The target is limonene-1,2-epoxide hydrolase: MIEIKSPAVEQWFECWNSGNIEDLPIADDFTHTSPFGTIEGKKRYLEIVAKNKQDFLGNTLIVTKQITEGTHVCVQFEQSNKNTGLEMTVCEWYELEGDVIKSIRSFYNIGNAEITG

The starting antibody Fv, numbered sequentially along its heavy (H:) and light (L:) chains, is: VH: EVQLVQSGAEVKKPGASVKVSCKASGYTFTDYDMHWVRQAPGQGLEWIGGIDPEENSLVYRRKFQGRVTMTADTSTSTVYMELSSLRSEDTAVYYCARSDGNYELGVWGQGTLVTVSS VL: DVQVTQSPSSLSASVGDRVTITCRSSQSILNPYKNNQLSWYLHKPGKAPQLLIYEASKRASGVPDRFSGSGSGTDFTLTISSLQPEDFATYYCMQLILVFLTFGQGTKVEIK

Folding the sequences together gives this model.
């Protein structure tokens, strides 16, 4: 288990691992970019996560690598969810603003081969 | 009658930006999300993104990261989409479409041709 | 990018034929409880797309009952029971995944 040096990024993983998504340490103008697309706004992001909470419950995120440079953190982690059967390797870039996360870019493989079984 | 009326055709050079408007009428503007969909010549429909006009909060497809923004002006019931750093591949007809409560796109604007050429 | 796969990419048919178009999403694990959030559109050159089917199986207002939709989960079907001359067009499915909309690649229905 790799220690996460940024308090905001550490709290991000703690929230997701515990299922306590209401305390995510994100800025009011937070943006989240994934292979699906980008969501802008803290209120919008939290509403989306809450509406789809059933799909996100039971996540286990295990950090395997971390690189920090200034206000940027990059984390590689393994994500699994026993309720949905999800298993993937994720790399996320975090941009910090003070004690909160201003933006995340999430990279993981959903590939054409994985889309059509 | 619900109507979406878009601004006229645009011709742009690579590297420029374009801002397309979509004026809504016949319904309560802030009750419905507005989406943008484009079709390049010989290609299929491609969703760009959407806006909640009450909150001015955005969702958009990853490929447009850093190049697209949308705004809503509730005083004129108008949504704008701006696409920057234009490339020839951005040549398309751009449509606005209103999302009903179940995300079906039931009302469409007439389309705006954006041509990007050197 | 998230993908929704339509099959076939094109087909040739005659007036009166029964036509079936399939739409498949491989993203059910990310959005397993919203699989009836699929819609079908008709698109002709020079015109805006037209909604045909929403919530997988409900016809939009004014759409003839020869158009029907079915399916759930990751597999969805649009059926035209008896093809008419005005039905030669390109057809698209569109799926909601989380809050992101994704069109299939399209199926061009051509006169034989």
């Amino acid at each position: 288990m790799i220690e996460i040096k940024s308090p905001a990024v550490e709290q991000w993983f703690e929230c997701w691992n515990s299922g306590n998504i209401e305390d995510l340490p994100i800025a009011d103008d937070f943006t989240h970019t994934s292979p699906f697309g980008t969501i802008e706004g803290k209120k919008r992001y939290l509403e989306i996560v809450a509406k789809n909470k059933q799909d996100f419950l039971g996540n286990t995120l295990i950090v395997t690598k971390q690189i920090t440079e200034g206000t940027h953190v990059c984390v590689q982690f393994e994500q699994s969810n026993k309720n949905t059967g999800l298993e993937m390797t994720v790399c996320e870039w975090y941009e910090l603003e003070g004690d909160v996360i201003k933006s995340i870019r999430s990279f993981y493989n959903i590939g054409n081969a994985e889309i059509t079984g | 009658e619900v109507q979406l009326v878009q601004s006229g055709a645009e011709v742009k050079k690579p590297g420029a930006s374009v801002k397309v408007s979509c004026k809504a009428s016949g319904y309560t503007f802030t009750d419905y999300d507005m989406h943008w969909v484009r079709q390049a010549p010989g290609q299929g429909l491609e969703w760009i993104g959407g806006i909640d006009p009450e909150e001015n909060s955005l969702v958009y497809r990853r490929k447009f990261q850093g190049r697209v923004t949308m705004t809503a002006d509730t005083s004129t019931s108008t949504v704008y989409m701006e696409l920057s750093s234009l490339r020839s591949e951005d040549t398309a007809v751009y449509y606005c479409a209103r999302s009903d409560g179940n995300y079906e796109l039931g009302v469409w604007g007439q389309g705006t041709l954006v041509t990007v050429s050197s | 990018d998230v993908q929704v796969t339509q099959s076939p990419s094109s087909l040739s048919a005659s007036v009166g034929d029964r036509v079936t178009i399939t739409c498949r999403s491989s993203q059910s694990i990310l959005n397993p409880y919203k699989n009836n959030q699929l819609s079908w559109y008709l698109h002709k050159p020079g015109k805006a797309p037209q909604l045909l089917i929403y919530e997988a199986s409900k016809r939009a207002s004014g759409v003839p009952d020869r158009f029907s939709g079915s399916g759930s989960g990751t597999d969805f079907t649009l059926t035209i029971s008896s093809l008419q001359p005005e039905d030669f067009a390109t057809y698209y499915c569109m799926q909601l995944i989380l809050v992101f909309l994704t069109f299939g690649q399209g199926t061009k229905v051509e006169i034989k």

All structures, and all verdicts on whether a change helps, harms or preserves binding, are computed rather than measured.

## Mutant 1: CDR-H2 and CDR-L3

H:E55Y + L:F100G gives a large predicted loss against the starting design. Originally, H:E55 forms a salt bridge with target K43, and L:F100 lies against target F36, G37, T38 and I39 (target residues carry no prefix). The mutant cannot be placed reliably on the target. Losing the charge, the aromatic ring or both could be responsible.

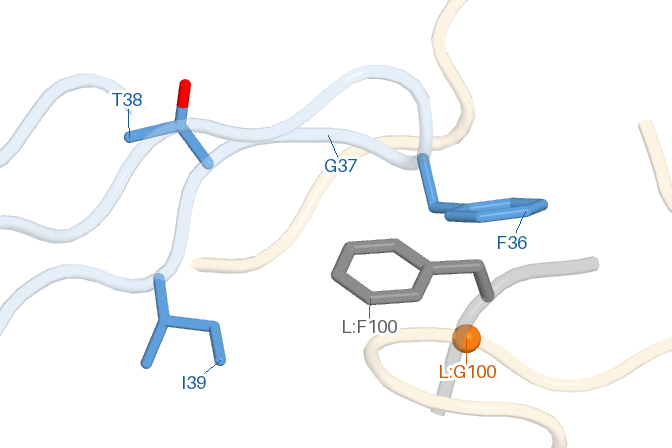
L:F100G is shown with the old side chain in gray, the new residue in orange and target F36 to I39 in blue. Dashes in these pictures mark polar contacts in a single prediction; the discussion ignores those that don't recur across predictions.

## Mutant 2: CDR-L3

With L:V99Y, the modelled interaction is essentially unchanged. Valine contacts I39 and I48, whereas tyrosine contacts I48 and K51. The larger residue appears to trade one contact for another, and the starting design is retained.

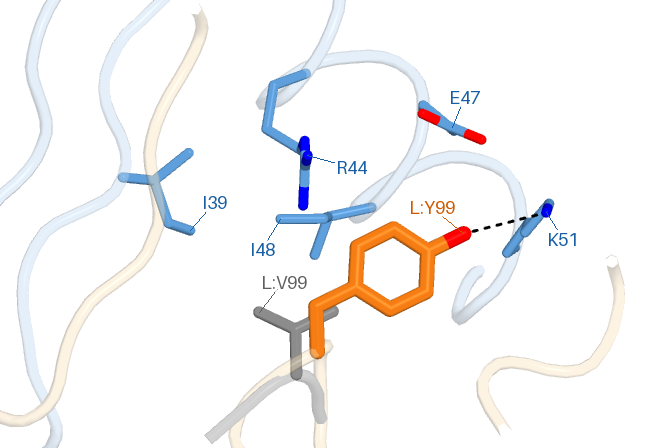
L:V99Y is shown among target I39, R44, E47, I48 and K51.

## Mutant 3: CDR-H2 and CDR-L1

The modelled interface deteriorates with H:L58A + L:Q27Y, and the pair is dropped. H:L58 rests against E40 and shares a backbone hydrogen bond with it, while alanine only grazes that residue. L:Y27 reaches F36, where glutamine had no stable contact, but the binder shifts and H:Y60 loses its hydrogen bond to E40 and its packing against T38. This loosening may explain the loss, though either change could cause it.

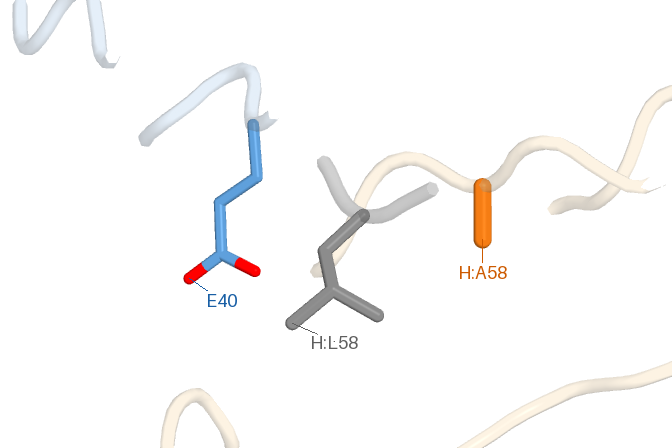
H:L58A is shown beside target E40.

## Mutant 4: CDR-L1 and CDR-L3

L:Q37D + L:V99G produces a large predicted gain and becomes the best design so far. L:Q37 has no lasting partner on the target, but aspartate forms a salt bridge with K51, against which L:L96 now also packs. Glycine gives up valine's contact with I39 and scarcely reaches I48. The new charge pair is a plausible source of the gain, and glycine may make room for it, but neither change is tested alone.

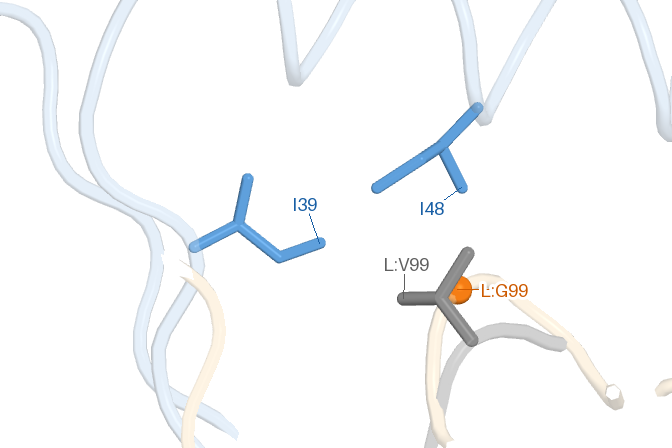
L:V99G is shown with target I39 and I48.

## Mutant 5: CDR-L1

L:Y33M leaves predicted binding about level and is not kept. Methionine preserves the packing and backbone hydrogen bond with D55 but loses tyrosine's contact with Q54, while L:L30 parts from L86. The aromatic ring seems dispensable here.

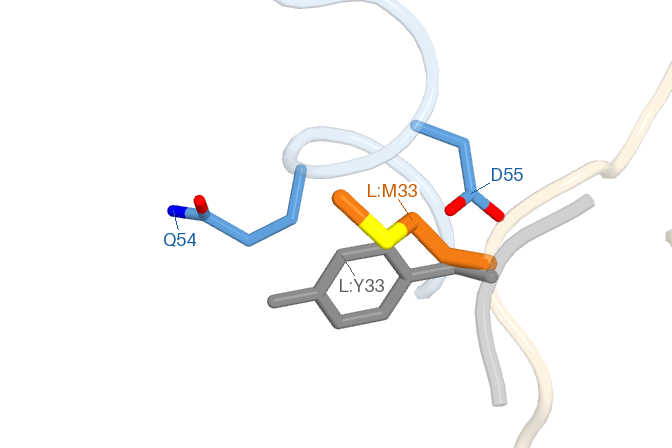
L:Y33M is shown next to target Q54 and D55.

## Mutant 6: CDR-H2

The charge reversal H:D52K brings neither a predicted gain nor a loss. Aspartate lies at the edge of contact with R44, whereas lysine packs against it, bringing two positive charges together. New hydrogen bonds from H:W47 and H:R62 to the target backbone may offset the repulsion. Aspartate stays.

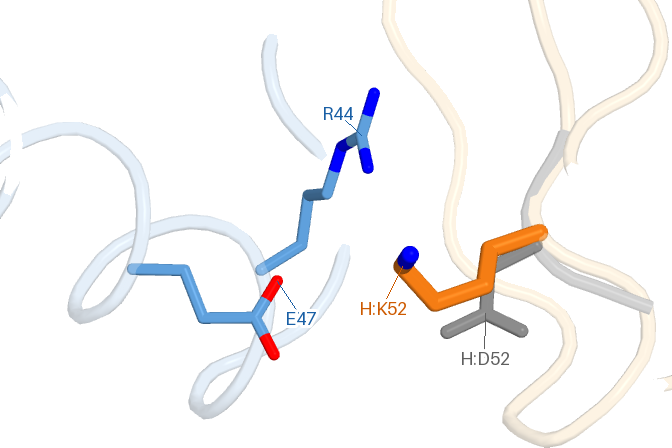
H:D52K is shown near target R44 and E47.

## Mutant 7: CDR-H2

With H:S57D, the modelled interaction gets stronger, and the change is carried forward. Serine simply rests against R44. Aspartate keeps that contact, extends to E40 and G41, and hydrogen-bonds to the R44 backbone. A carboxylate is a good acceptor for backbone amides, which probably suits this spot near the start of a positively charged stretch of target helix.

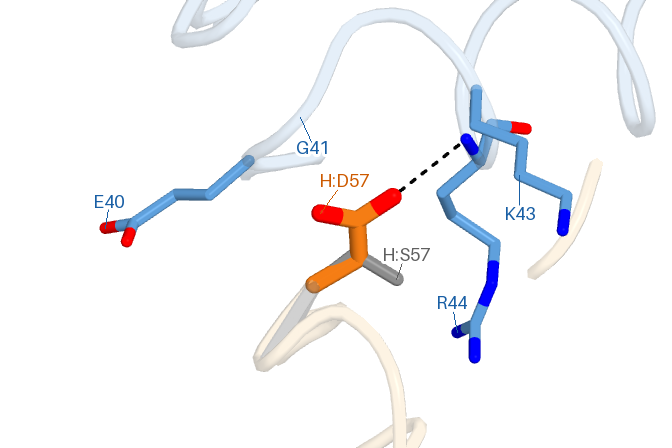
H:S57D is shown with target E40, G41, K43 and R44.

## Mutant 8: Neighbours in CDR-H2

H:L58K + H:V59W makes no appreciable difference to the modelled interaction and is set aside. Lysine retains the backbone hydrogen bond to E40 without leucine's packing, and tryptophan contacts I39 and R44 just as valine does. A salt bridge appears between H:D52 and R44, but L:N31 loses a hydrogen bond to N52 and L:F100 loses contact with T38. These effects may cancel.

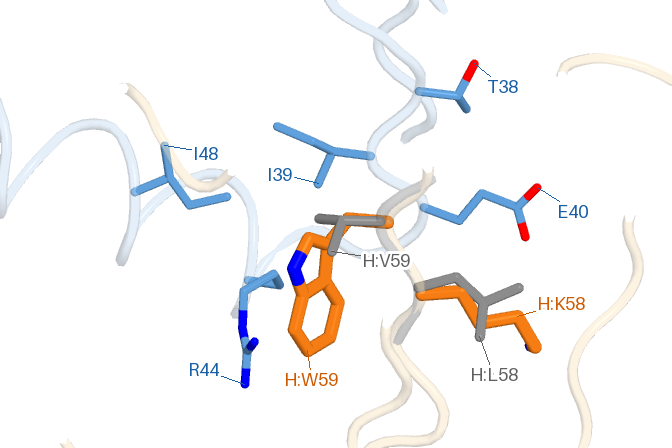
H:L58K + H:V59W is shown alongside target T38, I39, E40, R44 and I48.

## Mutant 9: CDR-H2 and CDR-L1

H:L58K + L:P32S yields a predicted gain and is now the best design so far. Lysine again keeps only the backbone bond to E40, while serine contacts L86 in place of proline's D55 and T84. The H:D52 salt bridge to R44 forms again, and H:Q65 gains a hydrogen bond to the T38 backbone, although H:Y60 loses its bond to E40. The contrast with the previous mutant suggests that serine helps, but tryptophan could instead have masked a benefit of lysine.

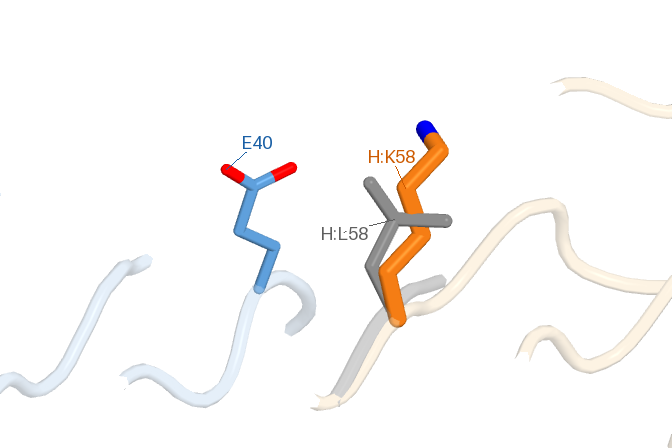
H:L58K is shown beside target E40.

## Mutant 10: CDR-L3

L:F100R makes the modelled interaction much weaker and is rejected. Phenylalanine covers the stretch from F36 to I39, and with arginine no dependable bound arrangement emerges. This single change isolates the position, suggesting that a flexible, charged side chain cannot replace the flat, nonpolar ring.

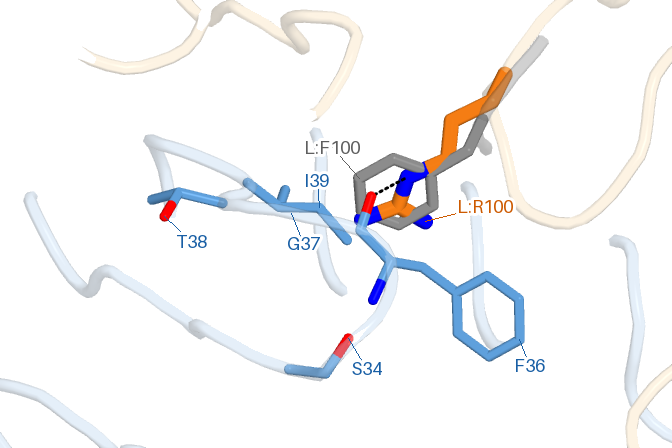
L:F100R is shown against target S34 and F36 to I39.

## Mutant 11: CDR-L1

Predicted binding holds steady with L:S28D, which is not adopted. Serine only brushes I110 and G111. Aspartate sits more firmly against G111 but finds no charged partner, so it apparently adds little.

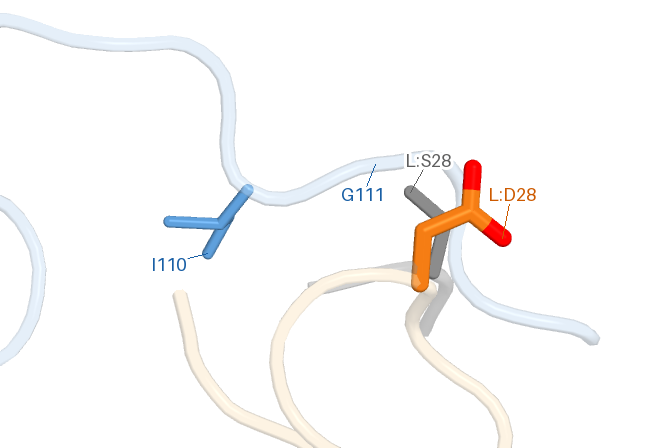
L:S28D is shown with target I110 and G111.

## Mutant 12: CDR-H2 and CDR-L1

With H:V59Y + L:I29Y, the modelled interface deteriorates sharply, and neither change is kept. H:Y59 retains valine's contacts with I39 and R44. By contrast, L:I29 nestles against M88, Y108 and I110, and tyrosine loses all of these, hardly reaching L86. The H:D52 salt bridge also disappears, although H:Y103 gains a hydrogen bond to R44. A poor fit of L:Y29 in the hydrophobic patch is a likely cause, but H:Y59 may contribute.

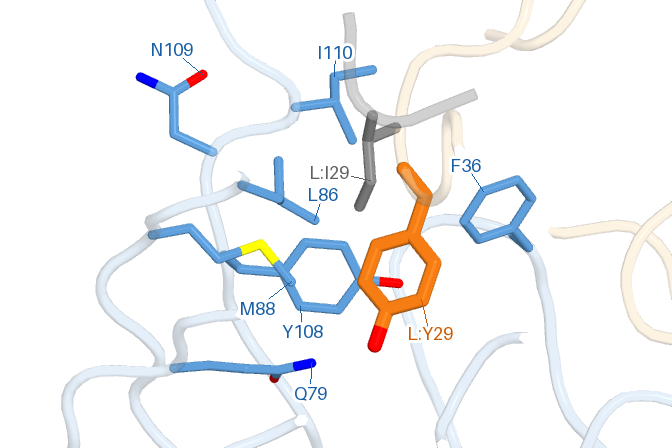
L:I29Y is shown among target residues including L86, M88, Y108 and I110.

## Mutant 13: CDR-H3 and CDR-L1

H:N102S + L:Y33F is neutral in the prediction, so the best design so far stands. H:N102 has only a marginal contact with K51, which serine loses. Phenylalanine lies against D55 and F56 as tyrosine does, suggesting that the hydroxyl contributes little.

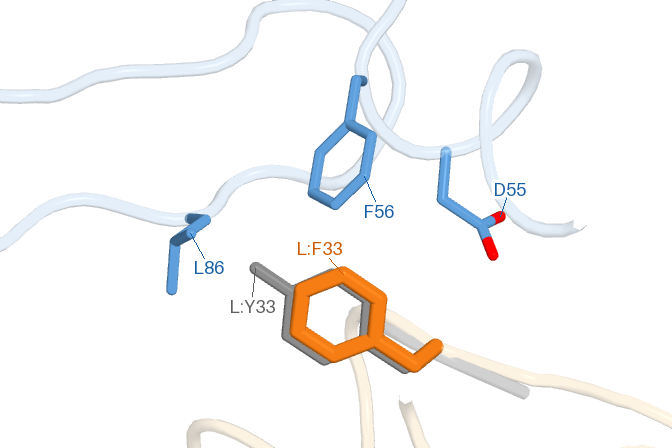
L:Y33F is shown near target D55, F56 and L86.

## Mutant 14: CDR-H2 and CDR-L3

H:D57Y + L:F100N causes a large predicted loss and is discarded. It removes both the carboxylate beside the R44 backbone and the ring covering F36 to I39. The resulting complex is too uncertain for new contacts to be assigned. The outcome agrees with the other replacements of L:F100, though the share due to H:D57Y is unknown.

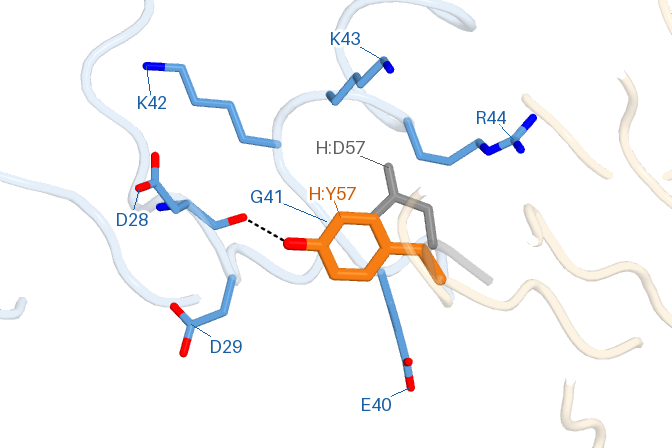
H:D57Y is shown with target D28, D29 and E40 to R44.

## Mutant 15: CDR-L1

After L:S32I, the modelled interaction is about as strong as before, and serine is retained. Isoleucine keeps the L86 contact and adds T84 and I115. However, L:Q3 parts from A113 and L:S26 from E114, which may cancel the extra packing.

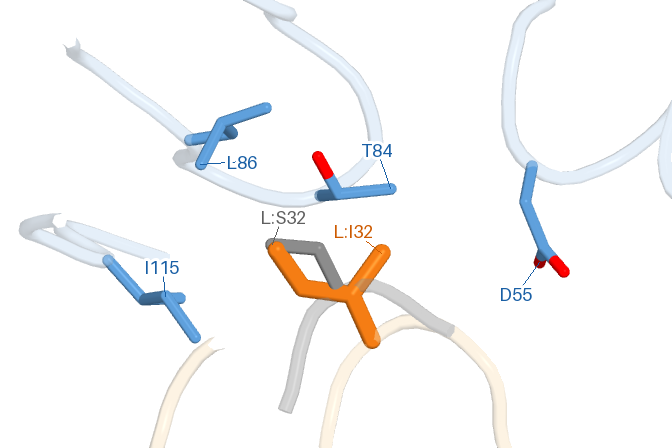
L:S32I is shown among target D55, T84, L86 and I115.

## The final design and the target's preferences

The best design overall carries H:S57D + H:L58K + L:P32S + L:Q37D + L:V99G. It shows a large predicted gain over the start, and its interface is modelled with confidence.

Its sequence is: VH: EVQLVQSGAEVKKPGASVKVSCKASGYTFTDYDMHWVRQAPGQGLEWIGGIDPEENDKVYRRKFQGRVTMTADTSTSTVYMELSSLRSEDTAVYYCARSDGNYELGVWGQGTLVTVSS VL: DVQVTQSPSSLSASVGDRVTITCRSSQSILNSYKNNDLSWYLHKPGKAPQLLIYEASKRASGVPDRFSGSGSGTDFTLTISSLQPEDFATYYCMQLILGFLTFGQGTKVEIK

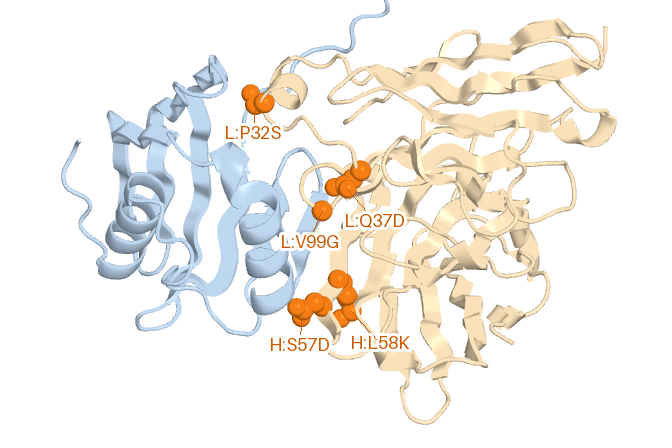
The final complex is shown with the target in pale blue, the binder in pale orange and the changed side chains as orange spheres.

The predictions favor a binder that combines nonpolar packing with well-placed acidic residues. Phenylalanine at L:100 covers target F36 to I39, and isoleucine at L:29 fits against M88, Y108 and I110. Carboxylates face the basic helical surface: L:D37 pairs with K51, H:E55 with K43, and H:D33 and H:D52 with R44, although the charge at H:52 can be reversed in an earlier design at no evident cost. Aspartate at H:57, bonded to the R44 backbone, is the only change with a predicted benefit in isolation. Backbone hydrogen bonds from H:58 and H:60 hold the target strand at E40 and T38.

Glycine at L:99, lysine at H:58 and serine at L:32 are supported only as members of pairs, while L:28, L:32 and L:33 tolerate other side chains. Above all, the predictions argue against replacing L:F100 with a tiny, polar or charged residue. More tentatively, since the changes come in pairs, they disfavor a bulky ring at L:29, alanine at H:58 and removal of the acids at H:55 and H:57.